# Design review: an antibody Fv against a thioredoxin-like fold protein

The surface covered by this Fv consisted of a largely polar helix, the loop leading into it, and neighbouring loop, strand and helix residues. It belongs to a thioredoxin-like fold domain-containing protein from Gammaproteobacteria.

Target sequence: MNVKIMATRECIHRPNLERELNELGVPYELLFVEENPEAVARYVVRHSPTLIVDDRVVFHGQPSEHELRAFFENADAKG

Starting Fv: VH: EVTLKESGPALVKPTQTLTLTCTFSGFSVDTGIVIFGWIRQPPGKALEWLANIDNGDEKHYNPSLKNRLTISKDTSKNQVVLTMTNMDPVDTATYYCARSKNNDAQVWGQGTMVTVSS VL: DIQMTQSPSSLSASVGDRVTITCLASEDINIDLAWYQQKPGKAPKLLIYAADTLESGVPSRFSGSGSGTDYTLTISSLQPEDFATYYCQQTESYPPTFGGGTKVEIK

The predicted pose of the binder on its target:
């Protein structure tokens, strides 16, 4: 499972998302929008943060803690 | 119950450095994400955000003041400290510390008035 | 920086009136907006976060709405204890900027 966070450098919510993924034990790559215009275009990033799993955007903006946990618990069940 | 209390000098002379301390207690350890920050309010004027520090020690500063501000955390004393250099009479304000979960300040200190005058 | 334009700057209303305060953001803040109430000599108090979610203990006569750049705080039936100054704050991008405030006076 490949997890990426795309965010602006000034995003207020990004540190919160990183810690929630760490608490869930989900490794991720952080890509800043300002330095990754190709990824912005590829994923059509319109919100910060944007969570990408296996090259598909799964959340546009900061999800709730419940939504985030539910997504990764369901992803494990399918895998 | 989460409480925050600001402490520091009430009077500062121009060019001096202000050091403010926020002491916090009773916060929940089950949140995982806690952001501490400082906001000021000149008399009769609007609120102005100054700085934040999170549990991971990531720091953010108001860009209009960034070269004057330093925020730090002392977890052994349950304190957050703000230092602001080169004080000027326009910096006269009530200074609040606050705790946030998603940068919406849920808990505020009572505020401390800082007057900058010669 | 994202500028927050709050209007009106002040208003006077009677007990029981419906009061509406608006905030306009200079760019899309994706519902990352908080509303605070401040009484004279006191610290601000969070009323609403995420544009429309009431903080615990806030009376149901307070409500928030909006999306994109346009946001509104409504007091459905103004009470004497609602005499205060109200501030919006965007919480989308650093710096988290405040509106200029709206002073609500009770006649």
């Amino acid at each position: 499972m490949n997890v990426k966070i795309m965010a602006t450098r000034e995003c207020i919510h990004r540190p919160n998302l990183e810690r929630e993924l760490n608490e869930l034990g989900v490794p991720y790559e952080l890509l800043f929008v300002e330095e990754n215009p190709e990824a912005v275009a590829r994923y059509v990033v319109r919100h910060s943060p944007t969570l990408i799993v296996d090259d598909r955007v799964v959340f546009h903006g900061q999800p709730s803690e419940h939504e985030l946990r539910a997504f990764f618990e369901n992803a494990d069940a399918k895998g | 119950e989460v409480t925050l209390k600001e402490s520091g000098p009430a009077l500062v002379k121009p060019t001096q450095t202000l050091t403010l301390t926020c002491t916090f207690s009773g916060f929940s350890v089950d949140t995982g994400i806690v952001i501490f920050g400082w906001i000021r309010q000149p008399p009769g004027k609007a609120l102005e955000w100054l700085a934040n520090i999170d549990n991971g020690d990531e720091k953010h500063y108001n860009p209009s003041l960034k070269n004057r501000l330093t925020i730090s955390k002392d977890t052994s004393k349950n304190q957050v400290v703000l230092t602001m250099t080169n004080m000027d009479p326009v910096d006269t304000a009530t200074y609040y510390c606050a705790r946030s979960k998603n940068n919406d300040a849920q808990v505020w200190g009572q505020g401390t008035m800082v007057t900058v005058s010669s | 920086d994202i500028q927050m334009t709050q209007s009106p700057s002040s208003l006077s209303a009677s007990v029981g009136d419906r009061v509406t305060i608006t905030c306009l953001a200079s760019e899309d803040i994706n519902i990352d907006l908080a509303w605070y109430q401040q009484k004279p000599g006191k610290a601000p108090k969070l009323l609403i976060y995420a544009a429309d979610t009431l903080e615990s203990g806030v009376p149901s006569r307070f409500s928030g709405s909006g999306s994109g750049t346009d946001y509104t705080l409504t007091i459905s039936s103004l009470q004497p204890e609602d005499f205060a100054t109200y501030y919006c704050q965007q919480t989308e991008s650093y710096p988290p900027t405040f509106g200029g405030g709206t002073k609500v006076e009770i006649k």

The site took in target loop R9–I12, helix residues H13–N16, R19 and E23, and nearby H47, S48, H60–Q62 and E65. Binder residues are labelled heavy or light, and all others are the target's. Numbering is sequential along each chain. All structures and binding effects were computed, and none was measured.

## Design 1

Light S93M, in CDR-L3, scored below the starting Fv. Neither version had a reliable pose, so contacts could not explain the difference.

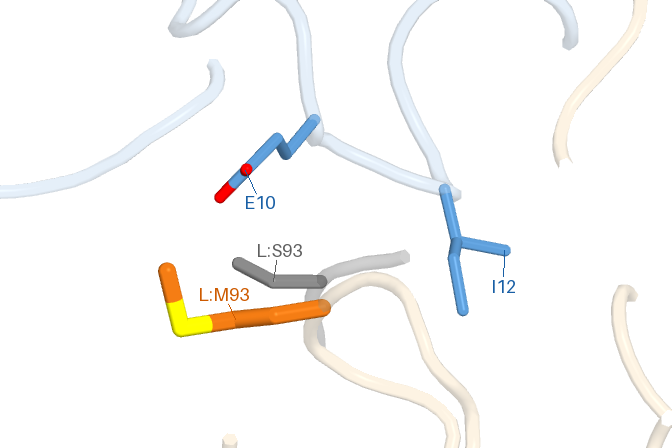
Light S93M near target E10 and I12, with the old side chain gray, the new one orange and target residues blue. The close-ups each come from a single predicted structure, whose polar contacts are dashed; the description keeps to bonds found in a majority of the models.

## Design 2

Heavy G32R + light T91S + light Y94W + light P96G came out behind the start in the prediction. These CDR-H1 and CDR-L3 substitutions left the pose uncertain, and none could be blamed individually.

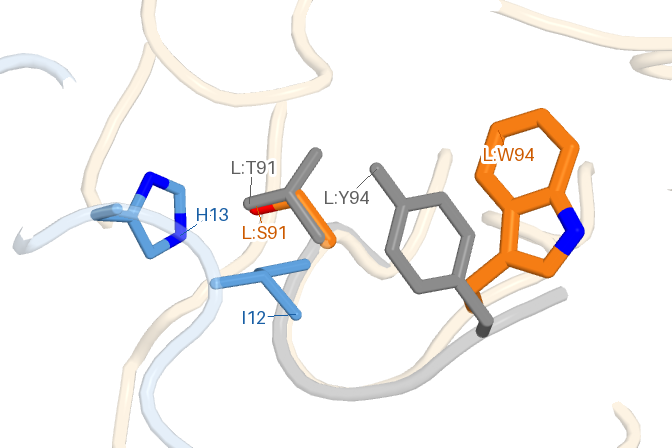
Light Y94W and T91S near target I12 and H13, with the old binder laid onto the new pose.

## Design 3

Heavy N103G was far superior by the score and became the current lead. The Fv now had a credible pose, in which this CDR-H3 glycine only grazed I12. Removing the side chain may have relieved crowding or let the loop bend more favorably.

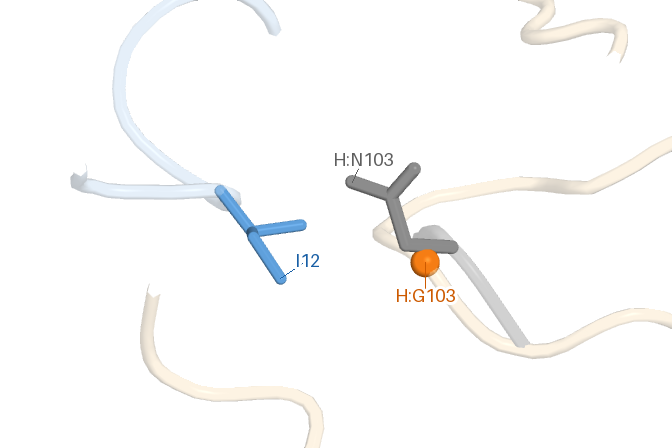
Heavy N103G beside target I12.

## Design 4

Heavy N55D + heavy N102R was expected to enhance affinity, and both substitutions were kept. In CDR-H2, heavy D55 turned a marginal contact with R19 into a salt bridge. In CDR-H3, heavy R102 gave up the asparagine's hydrogen bond and packing with N16 and merely brushed I12 and H13. The heavy G32 backbone gained a hydrogen bond to E23. Charge pairing with R19 was a plausible cause, although neither substitution was tested alone.

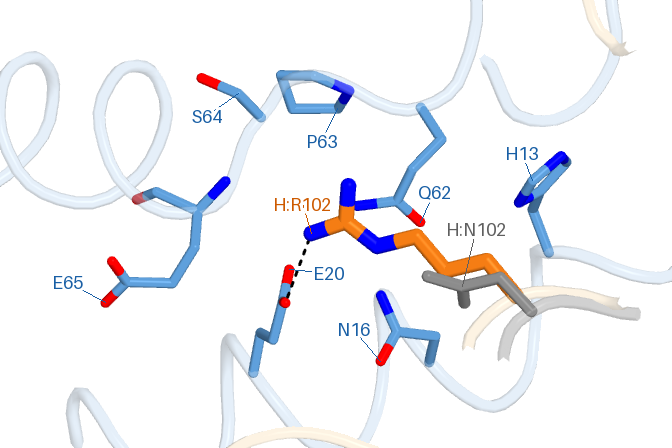
Heavy N102R amid target H13, N16, E20, Q62 and E65.

## Design 5

Light N30Y scored far below the current lead. The CDR-L1 asparagine had rested against H47, whereas tyrosine also reached target T8, V33, R46 and S48, and the pose shifted. Other contacts formed, but the heavy E58 salt bridge to R14, heavy I33 packing on P15 and the heavy G32 bond to E23 disappeared. Those losses apparently outweighed the gains.

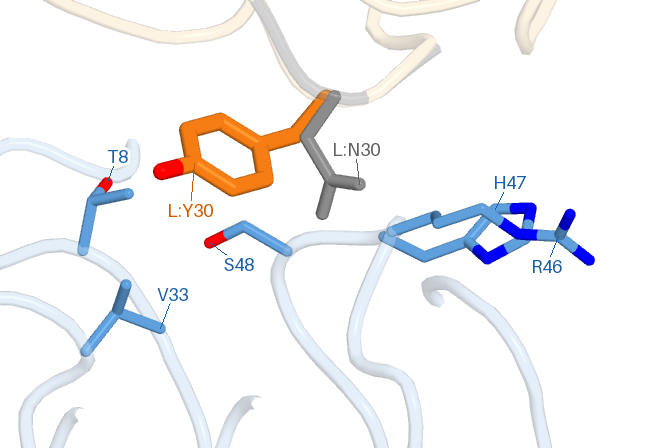
Light N30Y with target T8, V33, R46, H47 and S48, the old binder laid onto the new pose.

## Design 6

Light Y94F + light P96T was less likely to bind, by the model. Light F94 kept the backbone hydrogen bond with E10 and added C11 to its packing on E10 and I12, but light T96 lost most of proline's contact with I12. Poorer cover of that hydrophobic side chain may have mattered more than the new bonds from heavy T31 and heavy K101 to E65.

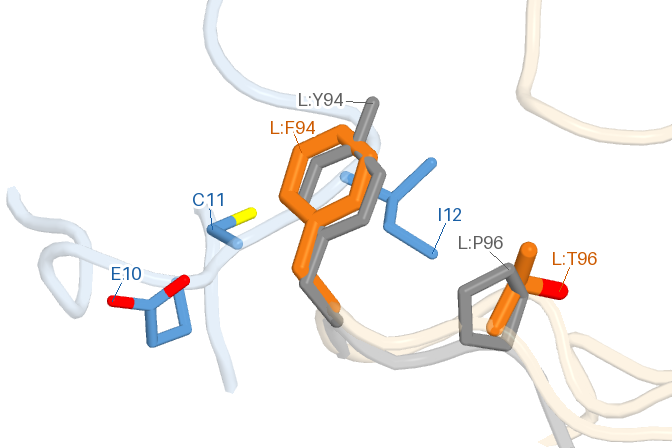
Light Y94F and P96T beside target E10, C11 and I12.

## Design 7

Light S93M, now made on design 4, was inferior by the score. Methionine packed against E10, which serine had only skimmed, and heavy T31 gained a hydrogen bond to E65. These added contacts did not explain the decline.

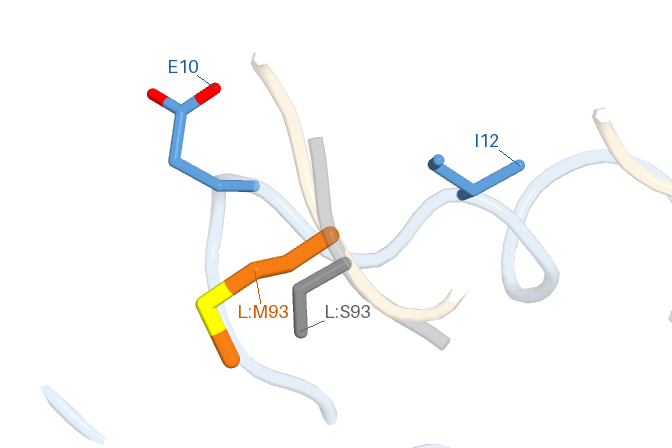
Light S93M beside target E10 and I12.

## Design 8

Heavy I33L + heavy E58L + light N30D + light E92I came out far behind in the prediction. Heavy L33 added packing on R19, light D30 hydrogen-bonded to H47, and light I92 retained the backbone bond with I12. Heavy L58, however, exchanged the R14 salt bridge for packing on P15, and heavy G32 lost its bond to E23. The missing salt bridge was a likely contributor, though not isolated.

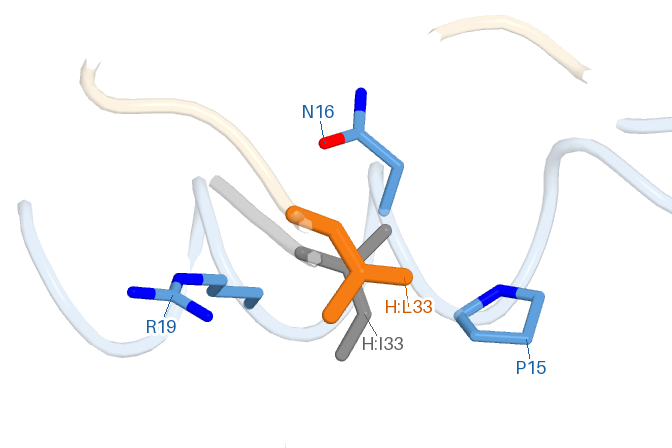
Heavy I33L beside target P15, N16 and R19.

## Design 9

Heavy I33V + heavy G56N + light D32W + light E92D scored above the current lead and replaced it. Contacts converged on R19: heavy V33 and heavy D55 now packed against it, heavy N56 hydrogen-bonded to it, and the heavy G32 backbone switched to it from E23. Light W32 lost aspartate's hydrogen bond to H13 but lay against both H13 and Q62, while light D92 preserved the backbone bond with I12. Either the enclosed arginine or the broad aromatic contact could have helped.

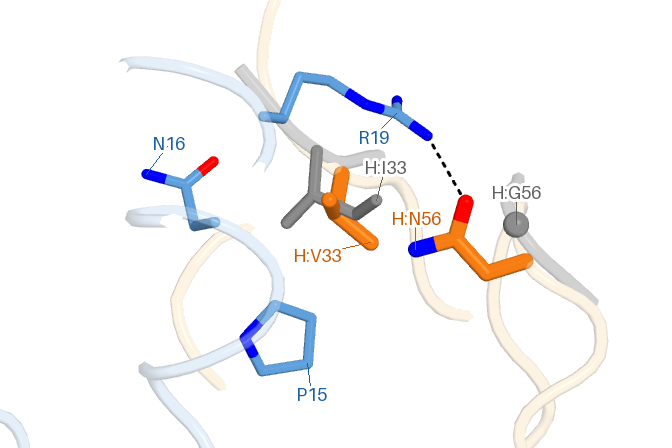
Heavy I33V and G56N beside target P15, N16 and R19.

## Design 10

Heavy G32L + heavy D55E was expected to reduce affinity sharply. Both positions kept their polar bonds to R19, but the longer glutamate no longer packed against it, and heavy V33 lost its hold on P15 and N16. The extra bulk probably unseated CDR-H1.

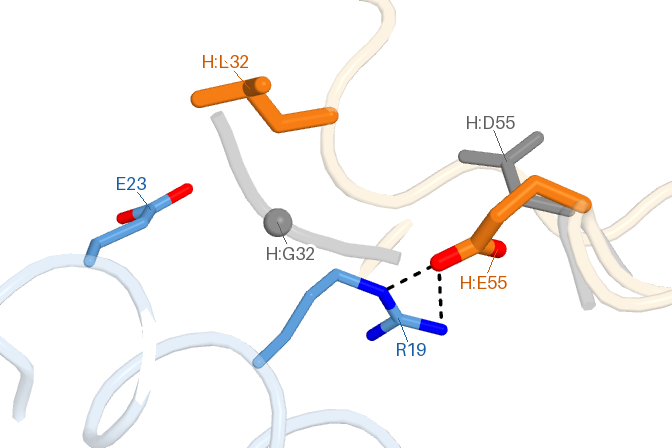
Heavy G32L and D55E near target R19 and E23, with the old binder laid onto the new pose.

## Design 11

Heavy T31K + heavy D54L + light T91H + light S93I was far inferior by the score. Hydrogen bonds from heavy T31 to E65 and from the light T91 backbone to H13 vanished, light I93 loosened from E10, and heavy L54 stayed peripheral. The pose moved, and new heavy-chain packing seemingly failed to compensate for lost CDR-H1 backbone bonds to N16 and R19.

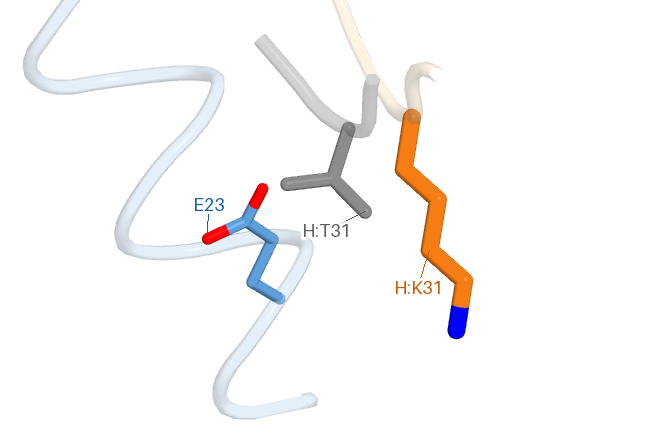
Heavy T31K near target E23, with the old binder laid onto the new pose.

## Design 12

Light S93M, this time on design 9, scored about level and was not kept. Serine had packed against E10 in this background, while methionine only grazed E10 and I12, suggesting that this packing mattered little.

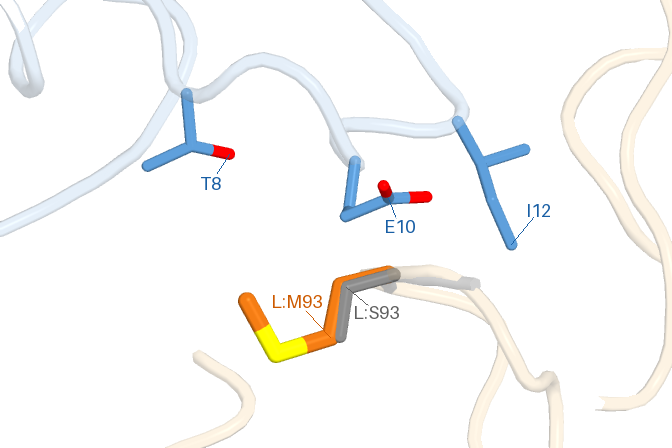
Light S93M near target T8, E10 and I12.

## Design 13

Light N30Y + light S93R left the prediction essentially unchanged, and the current lead stood. Tyrosine kept the H47 contact and added G61, arginine still met E10, and heavy D55 lost its packing on R19. Unlike in design 5, the tyrosine fitted without a shift in pose, so its effect appeared to depend on the surrounding sequence.

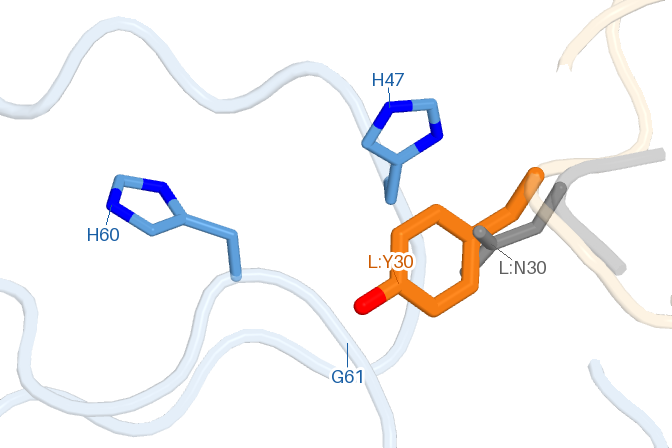
Light N30Y beside target H47, H60 and G61.

## Design 14

Heavy T31G + heavy V34I + heavy H60Y + light S93K was much less likely to bind, by the model. Glycine removed the hydrogen bond to E65, while heavy positions 34 and 60 had little target contact before or after. Light K93 stayed against E10, but light Y94 stopped packing there. The E65 and E10 losses may both have contributed.

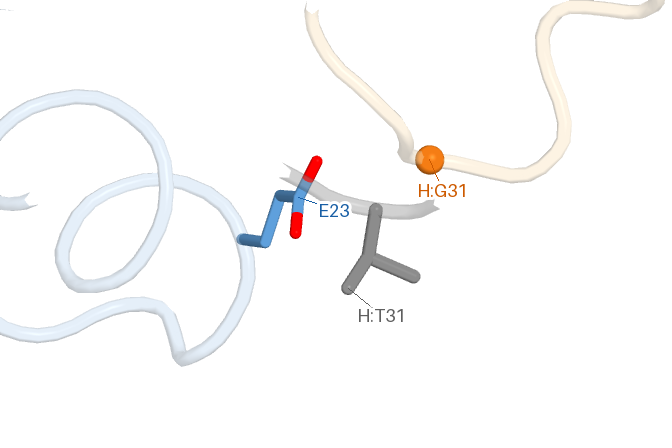
Heavy T31G near target E23, with the old binder laid onto the new pose.

## Design 15

Heavy D54L roughly tied with the current lead by the score and was not adopted. Leucine packed against P15, which aspartate had scarcely reached. That hydrophobic gain was perhaps cancelled by losing the heavy V33 bond to N16, along with heavy D55 packing and heavy N56 hydrogen bonding at R19.

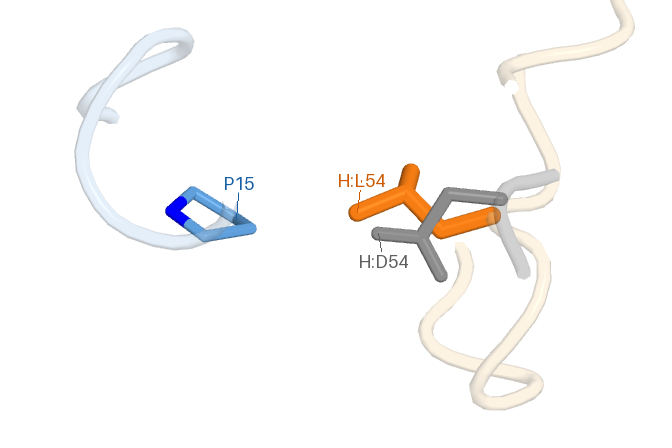
Heavy D54L beside target P15.

## Design 16

Heavy G103R + light D28Y fell far behind in the prediction. The original residues had only brushed I12 and H47, respectively, yet the variant had no dependable pose. Together with design 3, this suggested that heavy position 103 disfavored side chains, although the light substitution could have shared the blame.

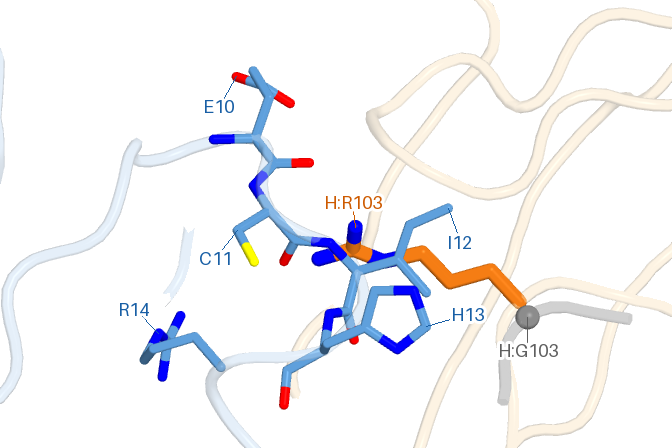
Heavy G103R near target E10 through R14, with the variant laid onto the earlier design's pose.

## Design 17

Heavy D55W + heavy G103Y scored below the current lead. Tryptophan spread over P15, N16 and R19, tyrosine bonded to the I12 backbone and packed against I12, H13 and N16, and light D28 bonded to H47. However, the R19 salt bridge was lost, as were CDR-H1 packing on P15 and backbone bonds to N16 and R19. Aromatic contact seemed a poor exchange for these interactions.

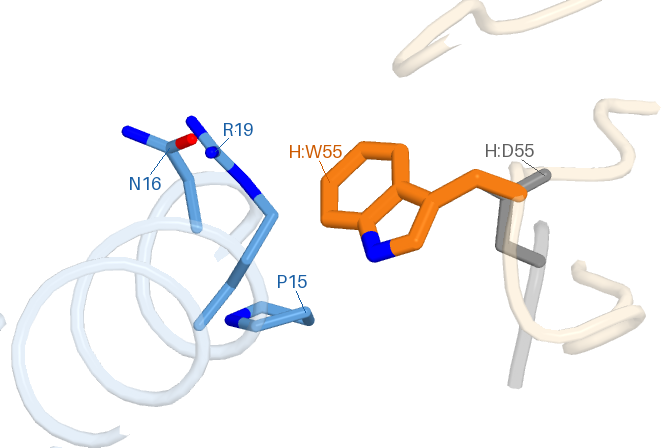
Heavy D55W beside target P15, N16 and R19.

## The final lead

Design 9 was the best overall, far ahead of the start in the prediction and with a confidently modelled interface. It carried heavy I33V + N55D + G56N + N102R + N103G and light D32W + E92D.

Final Fv: VH: EVTLKESGPALVKPTQTLTLTCTFSGFSVDTGVVIFGWIRQPPGKALEWLANIDDNDEKHYNPSLKNRLTISKDTSKNQVVLTMTNMDPVDTATYYCARSKRGDAQVWGQGTMVTVSS VL: DIQMTQSPSSLSASVGDRVTITCLASEDINIWLAWYQQKPGKAPKLLIYAADTLESGVPSRFSGSGSGTDYTLTISSLQPEDFATYYCQQTDSYPPTFGGGTKVEIK

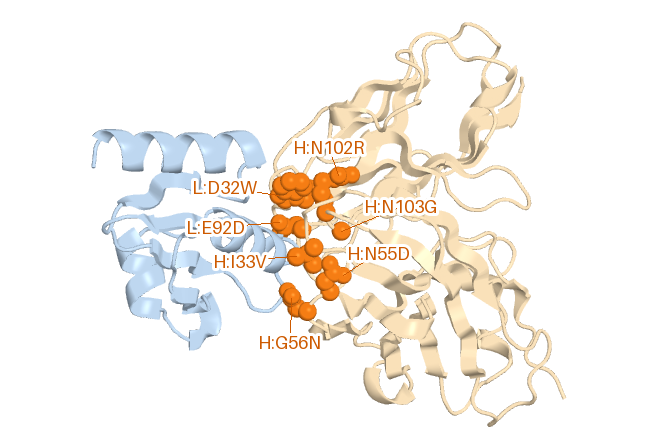
The final complex, with the target pale blue, the binder pale orange and side chains that differ from the start as orange spheres.

## What this target wants from a binder

On the heavy chain, the predictions favored acidic partners for the helix's arginines: heavy D55 for R19, supported by polar heavy N56, and heavy E58 for R14. They also favored a compact CDR-H1, with heavy T31 bonding to E65, the heavy G32 backbone to R19, and hydrophobic heavy V33 lying across P15, N16 and R19. Glycine at heavy 103 was the only gain traced to a single substitution.

On the light chain, the favored arrangement used backbone hydrogen bonds from light T91, D92 and Y94 to target H13, I12 and E10, respectively. The rings of light Y94 and light P96 covered I12, aromatic light W32 covered H13 and Q62, and light N30 met H47. No design with a larger residue at light 30 or 93 came out ahead.

The predictions argued against giving up either salt bridge, adding bulk at heavy 32 or 103, or gaining packing at the cost of CDR-H1 hydrogen bonds, although most of that evidence came from combined substitutions.